The target is an RNA-binding protein from Eubacteriales.

Target sequence: MKQARCPQQQRKIQAGAAVKATQGHDRGRLYLVIERDADQVQLCDGAYRPVTKPKAKNIKHLVHVSDLIEASQLIADLNALSCEREKDIYIRRLLKQVAENEK

Starting minibinder sequence: MERYFKIRVIEDGKVSEYPVIWNPEEGEAITYERLENGKLSPDELMIPDDEALYDYFTDPPEGIIVEFEEITKEEFLALLAQ

Structure prediction before any mutation:
């Protein structure tokens, strides 16, 4: 069943959202959106893509999964953490919430 | 010293293969994807040790099967040249 692109889902892809890749070797993998500039986002998972090496992706290759935190709160929380390892732990904790949404 | 792998990603009966080079001293792996225009696109991952390497490739997303094989440098270069 083919549908036109869903602009609503692409508008939801903002900093603080959980998304999944829809193409590439990493398709199906879950990421936190750290930053968005136009149609490009920076993605982290706190492990293989730590806060120091985010992956850039176009939002057309992503699907929105969940809103985990507001963008301003994400920025504040990350800035309050003093080291990159703690930021990565924080990101992993946020992404664990996605699995908890399935009961 | 660098190690070389091939991963096969199987989804809905379609198989995609990706050559991988892992540098354990730097804790980095590069997976290569072939773009529609035929050019290779590198994708860097932080893989600091054998445990992280194993966990990444043997815990695939739902609905996807990943097969993972260490290969020779010559086999890796042949995959890149395709």
């Amino acid at each position: 069943m083919k549908q036109a692109r869903c602009p609503q889902q692409q508008r939801k892809i903002q900093a603080g959202a959980a998304v999944k890749a829809t193409q590439g070797h990493d398709r199906g993998r879950l990421y936190l959106v750290i930053e968005r500039d136009a149609d490009q986002v920076q993605l982290c998972d706190g492990a293989y893509r730590p806060v120091t090496k985010p992956k850039a992706k176009n939002i057309k290759h992503l699907v929105h999964v969940s809103d985990l935190i507001e963008a301003s709160q994400l920025i504040a929380d990350l800035n309050a953490l003093s080291c990159e390892r703690e930021k990565d732990i924080y990101i992993r904790r946020l992404l664990k919430q996605v699995a908890e949404n399935e009961k | 010293m660098e190690r070389y792998f091939k991963i096969r990603v199987i989804e809905d009966g379609k198989v995609s293969e990706y050559p991988v080079i892992w540098n354990p001293e730097e804790g980095e792996a590069i997976t290569y994807e072939r773009l529609e225009n035929g050019k290779l696109s590198p994708d860097e991952l932080m893989i600091p040790d054998d445990e992280a390497l194993y966990d990444y490739f043997t815990d695939p997303p739902e609905g996807i099967i990943v097969e993972f094989e260490e290969i020779t440098k010559e086999e890796f270069l042949a995959l890149l040249a395709q």

All structures and effects described here are computed predictions, and none has been confirmed by experiment.

The first candidate changes the binder's tyrosine 18 to histidine, aspartate 43 to tryptophan and glutamate 44 to glutamine. Tyr18 lies against target His25 and hydrogen-bonds to target Arg27. Asp43 bonds to the same histidine and forms salt bridges with target Arg49 and Lys55, while Glu44 pairs with target Lys53. Predicted affinity decreases sharply, and no reliable complex emerges. Removing acids from a basic patch and adding a bulky ring could both contribute.

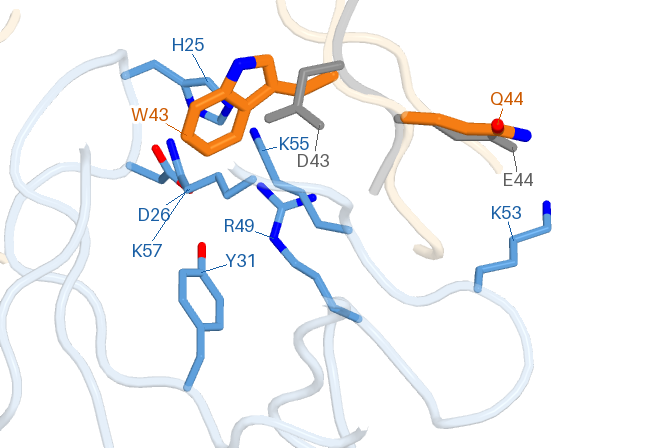
Aspartate 43 to tryptophan and glutamate 44 to glutamine, overlaid on the starting pose near target His25, Arg49, Lys53 and Lys55, with old side chains gray, new ones orange and target residues blue. Here and below, any dashes link polar atoms that lie close in one sampled model; the discussion ignores those that don't recur across predictions.

Candidate 2 changes lysine 73 to arginine in the binder's second helix, where the lysine makes no lasting contact with the target. Predicted affinity is essentially unchanged. The arginine also stays clear of the interface, and the starting design is kept.

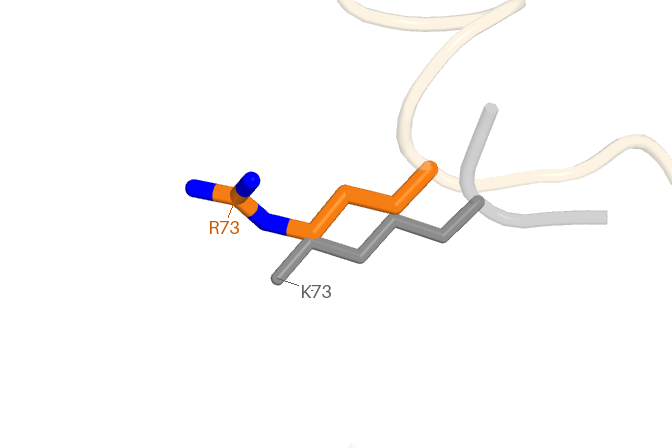
Lysine 73 to arginine, with no target residue near enough to draw.

Candidate 3 changes aspartate 55 to isoleucine, tyrosine 56 to phenylalanine, proline 60 to tyrosine and proline 61 to tryptophan. Tyr56, in the first helix, nestles against the target's Arg29 and Tyr48, and Pro61 rests on its Gly28 and Arg29. Asp55 and Pro60 only graze the target. The set is predicted to impair binding, and the binder's placement becomes uncertain. Replacing both prolines with large rings may reshape their loop, though no single change can be blamed.

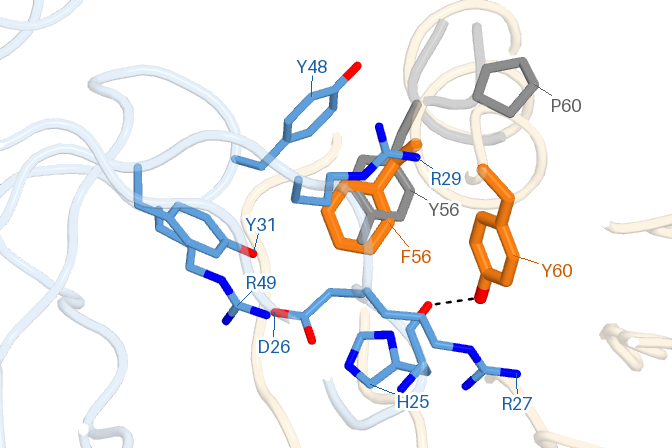
Tyrosine 56 to phenylalanine and proline 60 to tyrosine, near target His25, Arg27, Arg29 and Tyr48.

Candidate 4 changes glutamate 28 to phenylalanine in the third strand, where the glutamate just brushes target Lys53. Predicted affinity stays level. The ring finds no steady partner, suggesting that the position is too peripheral to reward a hydrophobic group, and the change is not kept.

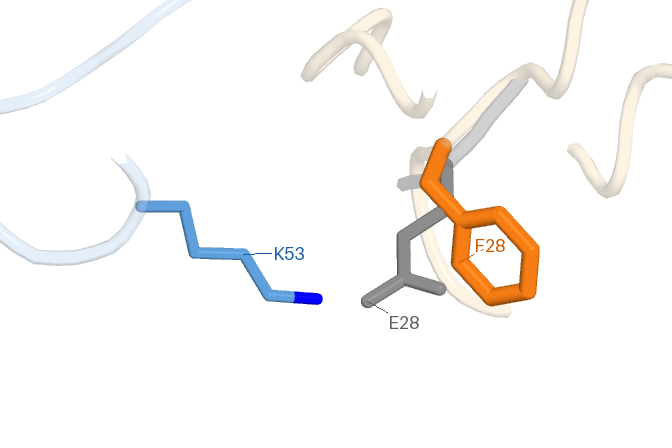
Glutamate 28 to phenylalanine, beside target Lys53.

Candidate 5 changes aspartate 43 to glutamate, leucine 45 to glutamine, tyrosine 56 to methionine and isoleucine 64 to tryptophan. Asp43 engages the target's His25, Arg49 and Lys55, Leu45 leans on its Arg49, Tyr56 on its Arg29 and Tyr48, and Ile64 on its Arg27. A large decrease in predicted affinity follows, with no dependable binding arrangement. Charge is preserved, so altered shape and packing are the likelier causes.

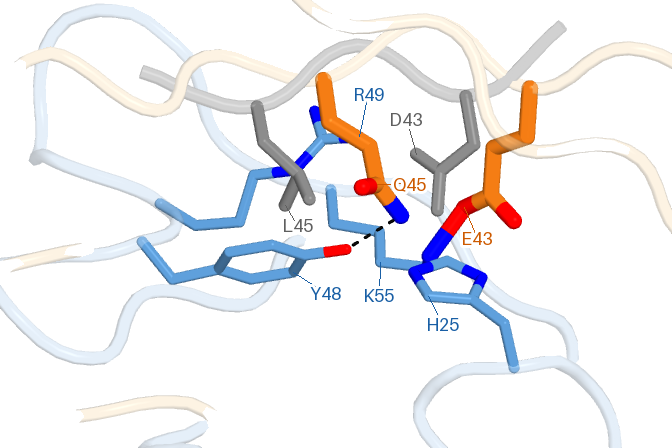
Aspartate 43 to glutamate and leucine 45 to glutamine, near target His25, Tyr48, Arg49 and Lys55.

Candidate 6 changes isoleucine 47 to aspartate in the fourth strand, where the isoleucine sits against target Tyr48. This is predicted to impair binding severely, leaving no well-defined complex. A short, charged group probably cannot replace a hydrophobic one against the aromatic ring, and it may also unsettle the binder's fold.

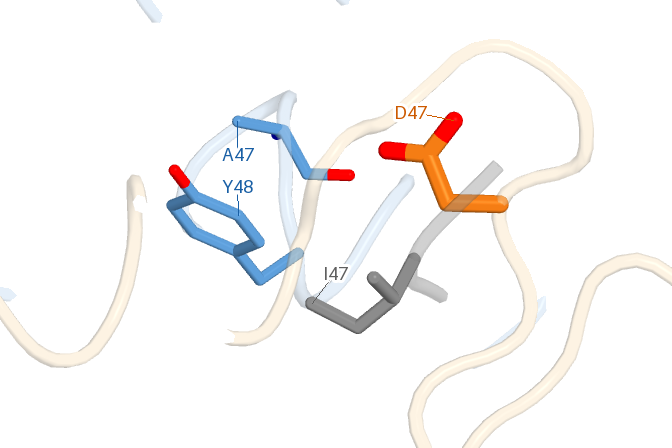
Isoleucine 47 to aspartate, overlaid on the starting pose beside target Ala47 and Tyr48.

Candidate 7 changes valine 9 to leucine in the first strand. The valine only skims target His25 and Arg27. Predicted affinity increases, making this the best design so far. Leu9 presses against both residues, so its extra reach probably fills a gap beside this target loop.

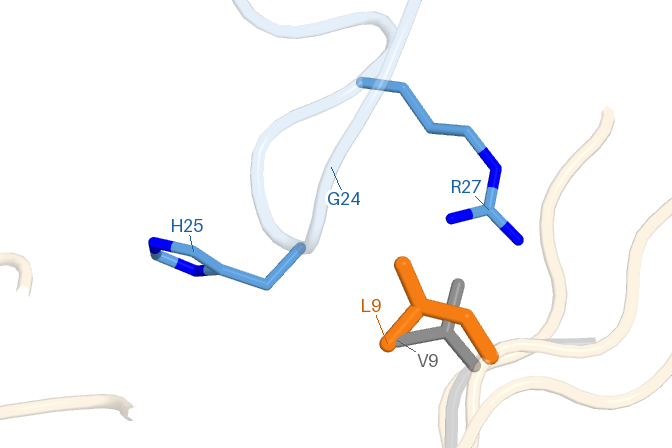
Valine 9 to leucine, near target Gly24, His25 and Arg27.

Candidate 8 changes glutamate 11 to serine, replacing a residue that forms a salt bridge with target Arg27. Predicted affinity hardly moves, and Glu11 stays. Ser11 scarcely reaches the arginine, and the binder's Leu9 and Tyr18 lose their hold on it too. The salt bridge may be worth little because water competes for exposed charges.

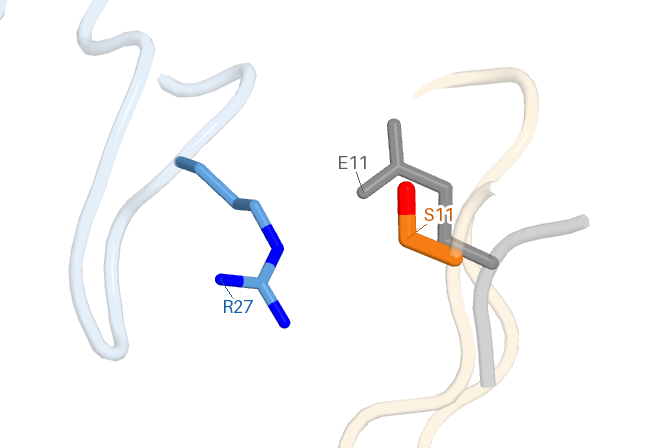
Glutamate 11 to serine, beside target Arg27.

Candidate 9 changes threonine 31 to valine, methionine 46 to tyrosine, aspartate 55 to glutamate and isoleucine 64 to valine. Thr31 touches target His25, and Ile64 touches target Arg27. Met46 bonds backbone to backbone with target Tyr48 and lies along that residue, Pro50 and Lys53, while Asp55 grazes the same tyrosine. The combination is predicted to improve binding and becomes the best design so far. Val31 offers target His25 a nonpolar surface, and the binder's Glu33 and Tyr56 now also close against that histidine. Tyr46 keeps the backbone bond, while Glu55 and Val64 make only light contact. Snugger packing around the histidine may explain the gain, but the credit cannot be divided.

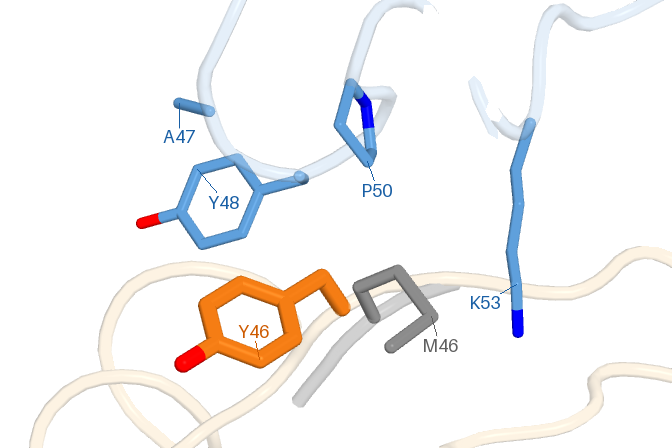
Methionine 46 to tyrosine, near target Ala47, Tyr48, Pro50 and Lys53.

Candidate 10 changes serine 16 to glutamate, aspartate 59 to asparagine and proline 60 to methionine. Ser16 brushes target Arg27, Asp59 brushes target Arg29, and Pro60 has no steady partner. Predicted affinity increases, and all three changes pass into the best design so far. Glu16 forms a salt bridge with target Arg27, and the binder's Tyr18 gains a hydrogen bond to the backbone of target His25. Asn59 and Met60 remain marginal. The new charge pair is a plausible contributor, though it is not tested alone.

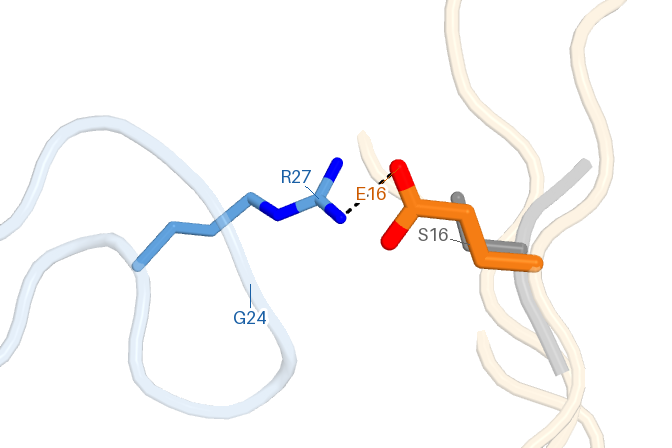
Serine 16 to glutamate, near target Gly24 and Arg27.

Candidate 11 changes leucine 9 to methionine, glutamate 44 to alanine, leucine 45 to alanine and tyrosine 56 to isoleucine. Leu9 touches target His25, Glu44 pairs with target Lys53, and Leu45 rests on target Arg49. Tyr56 now hydrogen-bonds to the target's His25 and spans that residue, Arg29 and Tyr48. Predicted affinity decreases steeply. Met9 keeps its contact, but Ala44 loses the salt bridge, Ala45 offers little surface, and Ile56 reaches only target Tyr48. The smaller side chains probably leave the interface underfilled.

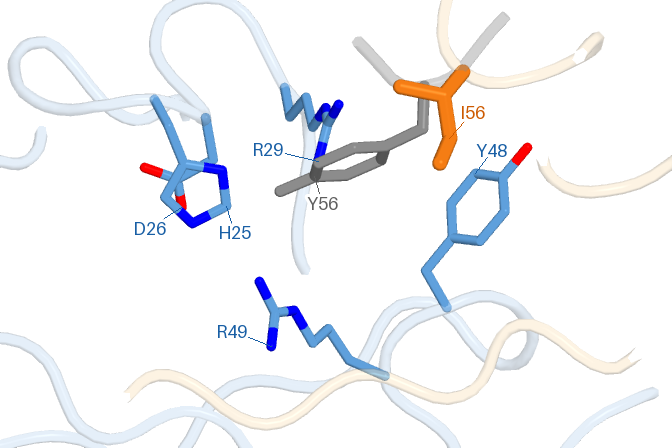
Tyrosine 56 to isoleucine, near target His25, Arg29 and Tyr48.

Candidate 12 changes glutamate 16 to proline in the second strand, where the glutamate pairs with target Arg27. The change is predicted to impair binding greatly. Pro16 makes no lasting contact, and the binder's Leu9 and Tyr18 lose interactions with target His25. Serine served here earlier without a salt bridge, so part of the cost probably comes from proline, which lacks a backbone NH, distorting the strand.

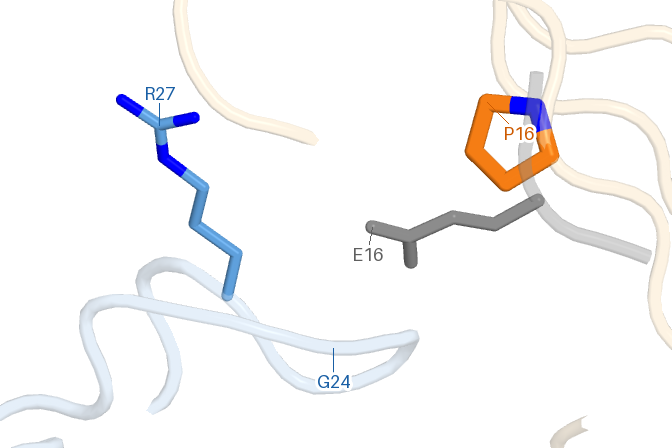
Glutamate 16 to proline, near target Gly24 and Arg27.

Candidate 13 changes glutamate 11 to aspartate, glutamate 16 to leucine, tyrosine 56 to phenylalanine and asparagine 59 to aspartate. Both glutamates pair with target Arg27, Tyr56 bonds to target His25, and Asn59 grazes target Arg29. Predicted affinity decreases. Asp11 keeps its salt bridge, but Leu16 cannot form one, and Asp59 stays marginal. Phe56 packs much as tyrosine does but lacks the hydroxyl for the histidine. Either polar loss could be responsible.

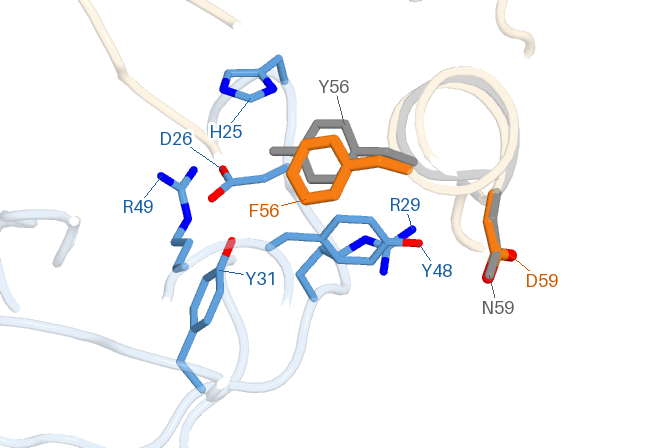
Tyrosine 56 to phenylalanine and asparagine 59 to aspartate, near target His25, Arg29 and Tyr48.

Candidate 14 changes only tyrosine 56 to leucine, replacing the ring that spans the target's His25, Arg29 and Tyr48. Here the prediction is impaired binding. Leu56 still rests on target Tyr48, but it no longer reaches the histidine or lies against the arginine. The position seems to need length and a polar tip as well as hydrophobic surface.

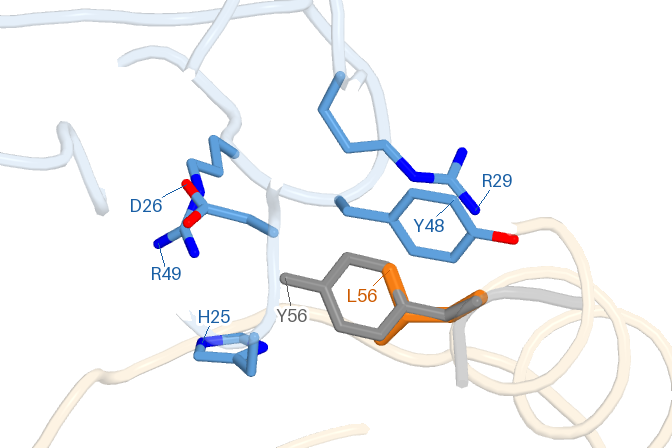
Tyrosine 56 to leucine, near target His25, Arg29 and Tyr48.

Candidate 15 changes glutamate 16 to serine, glutamate 44 to leucine and glutamate 55 to isoleucine. In the best design so far, these acids pair with the target's Arg27, Lys53 and Arg29 respectively, and Glu55 also bonds to its Tyr48. Predicted affinity decreases by a wide margin. Leu44 still touches the lysine, but Ser16 and Ile55 make only glancing contact. Stripping so much negative charge from a binder facing a basic surface is the likely cause.

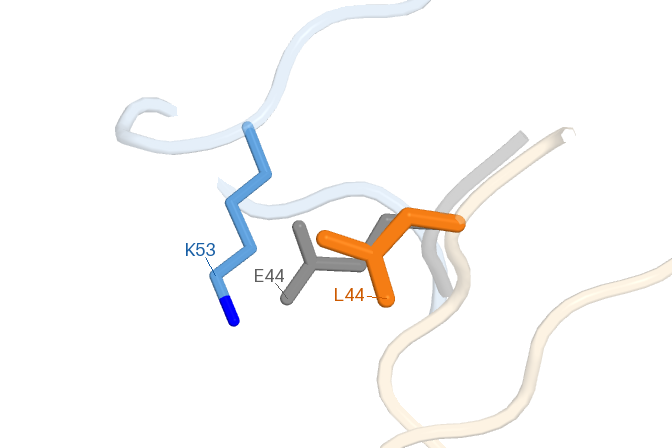
Glutamate 44 to leucine, beside target Lys53.

Candidate 16 changes glutamate 33 to isoleucine, glutamate 44 to methionine and tyrosine 56 to arginine. Glu33 bonds to the target's His25 and Lys55 but sits near its like-charged Asp26. Glu44 pairs with target Lys53, and Tyr56 bonds to target His25. Predicted affinity is about the same, so the set is not adopted. Ile33 still touches the histidine, and the binder's Glu28 takes over the lysine from position 44. Arg56 hydrogen-bonds to target His25 and lies against target Asp26 and Tyr48, although it nears the positive charges of target Arg29 and Arg49. Its long, polar side chain may stand in for tyrosine, or gains and losses may cancel.

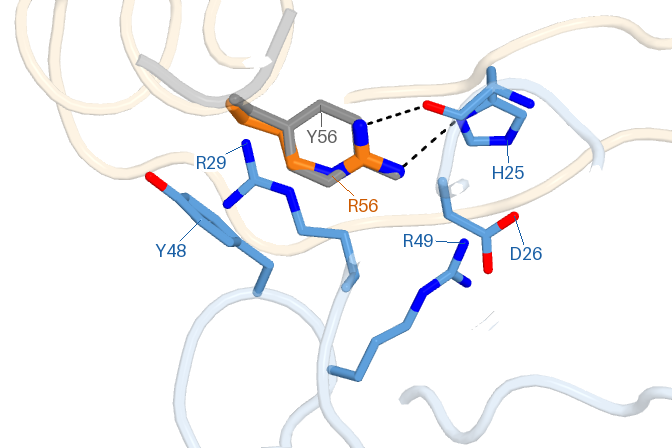
Tyrosine 56 to arginine, near target His25, Asp26, Arg29, Tyr48 and Arg49.

Candidate 17 changes glutamate 44 to aspartate, shortening the acid that pairs with target Lys53. No appreciable effect on binding is predicted, and Glu44 is retained. Asp44 touches the lysine without forming a salt bridge, but the binder's Glu28 again supplies one, which may compensate.

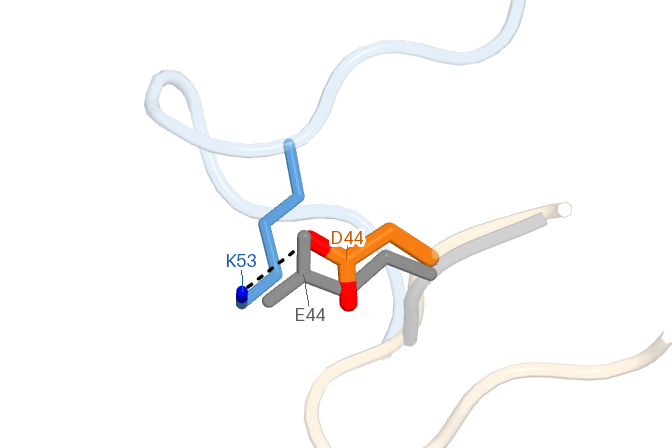
Glutamate 44 to aspartate, beside target Lys53.

Candidate 18 changes tyrosine 18 to phenylalanine, tyrosine 46 to asparagine, alanine 52 to methionine and methionine 60 to lysine. Tyr18 bonds to the backbone of target His25, which Met60 only brushes. Tyr46 covers target Pro50 and Lys53, and both it and Ala52 bond to target Tyr48 through their backbones. Predicted affinity holds steady, and the changes are set aside. Phe18 loses its hydrogen bond, while Lys60 gains one to the same histidine's backbone but sits near the like-charged target Arg29. Asn46 keeps the backbone pairing and adds a bond to target Ala47, and Met52 settles against target Ala47 and Tyr48. These trades appear to balance.

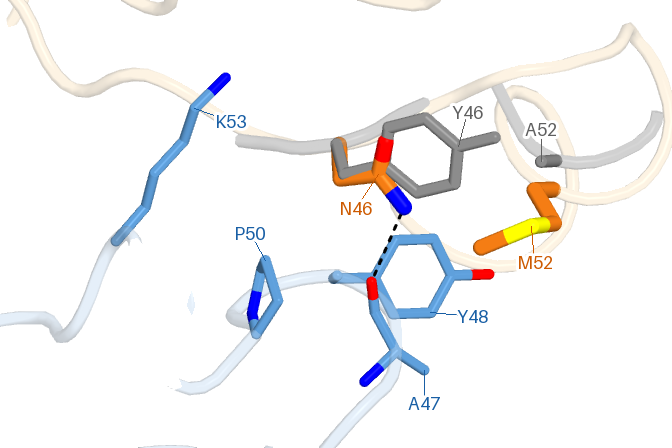
Tyrosine 46 to asparagine and alanine 52 to methionine, near target Ala47, Tyr48, Pro50 and Lys53.

The best design overall is candidate 10, with a confidently modelled interface and much higher predicted affinity than the start. It differs by Leu9, Glu16, Val31, Tyr46, Glu55, Asn59, Met60 and Val64.

Final sequence: MERYFKIRLIEDGKVEEYPVIWNPEEGEAIVYERLENGKLSPDELYIPDDEALYEYFTNMPEGVIVEFEEITKEEFLALLAQ

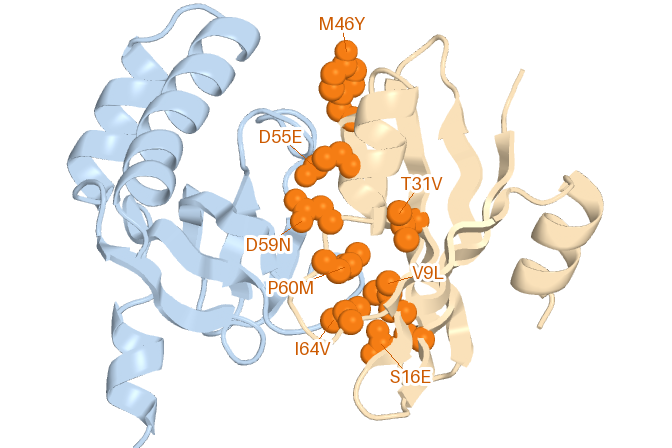
The whole final complex, with the target pale blue, the binder pale orange and the side chains that differ from the start as orange spheres.

The predictions favor a binder that encloses target His25 and holds target Tyr48. Around the histidine, they favor nonpolar packing from the binder's Leu9 and Val31, with hydrogen bonds from Tyr18, Glu33 and Asp43. Binder position 56 links the two target residues and suits a long side chain with a hydrogen-bonding tip: tyrosine, or possibly arginine. Position 47 needs hydrophobic bulk against target Tyr48, while position 46 pairs through its backbone and accepts varied side chains.

The surrounding basic residues suit acids, with binder Glu16 facing target Arg27, binder Asp43 facing target Arg49 and Lys55, and binder Glu55 facing target Arg29. The salt bridges from binder Glu11 and Glu44 appear individually dispensable. The predictions argue against aspartate at binder position 47, proline at 16, shorter aliphatic residues at 56, and removing several interface acids without replacing their contacts.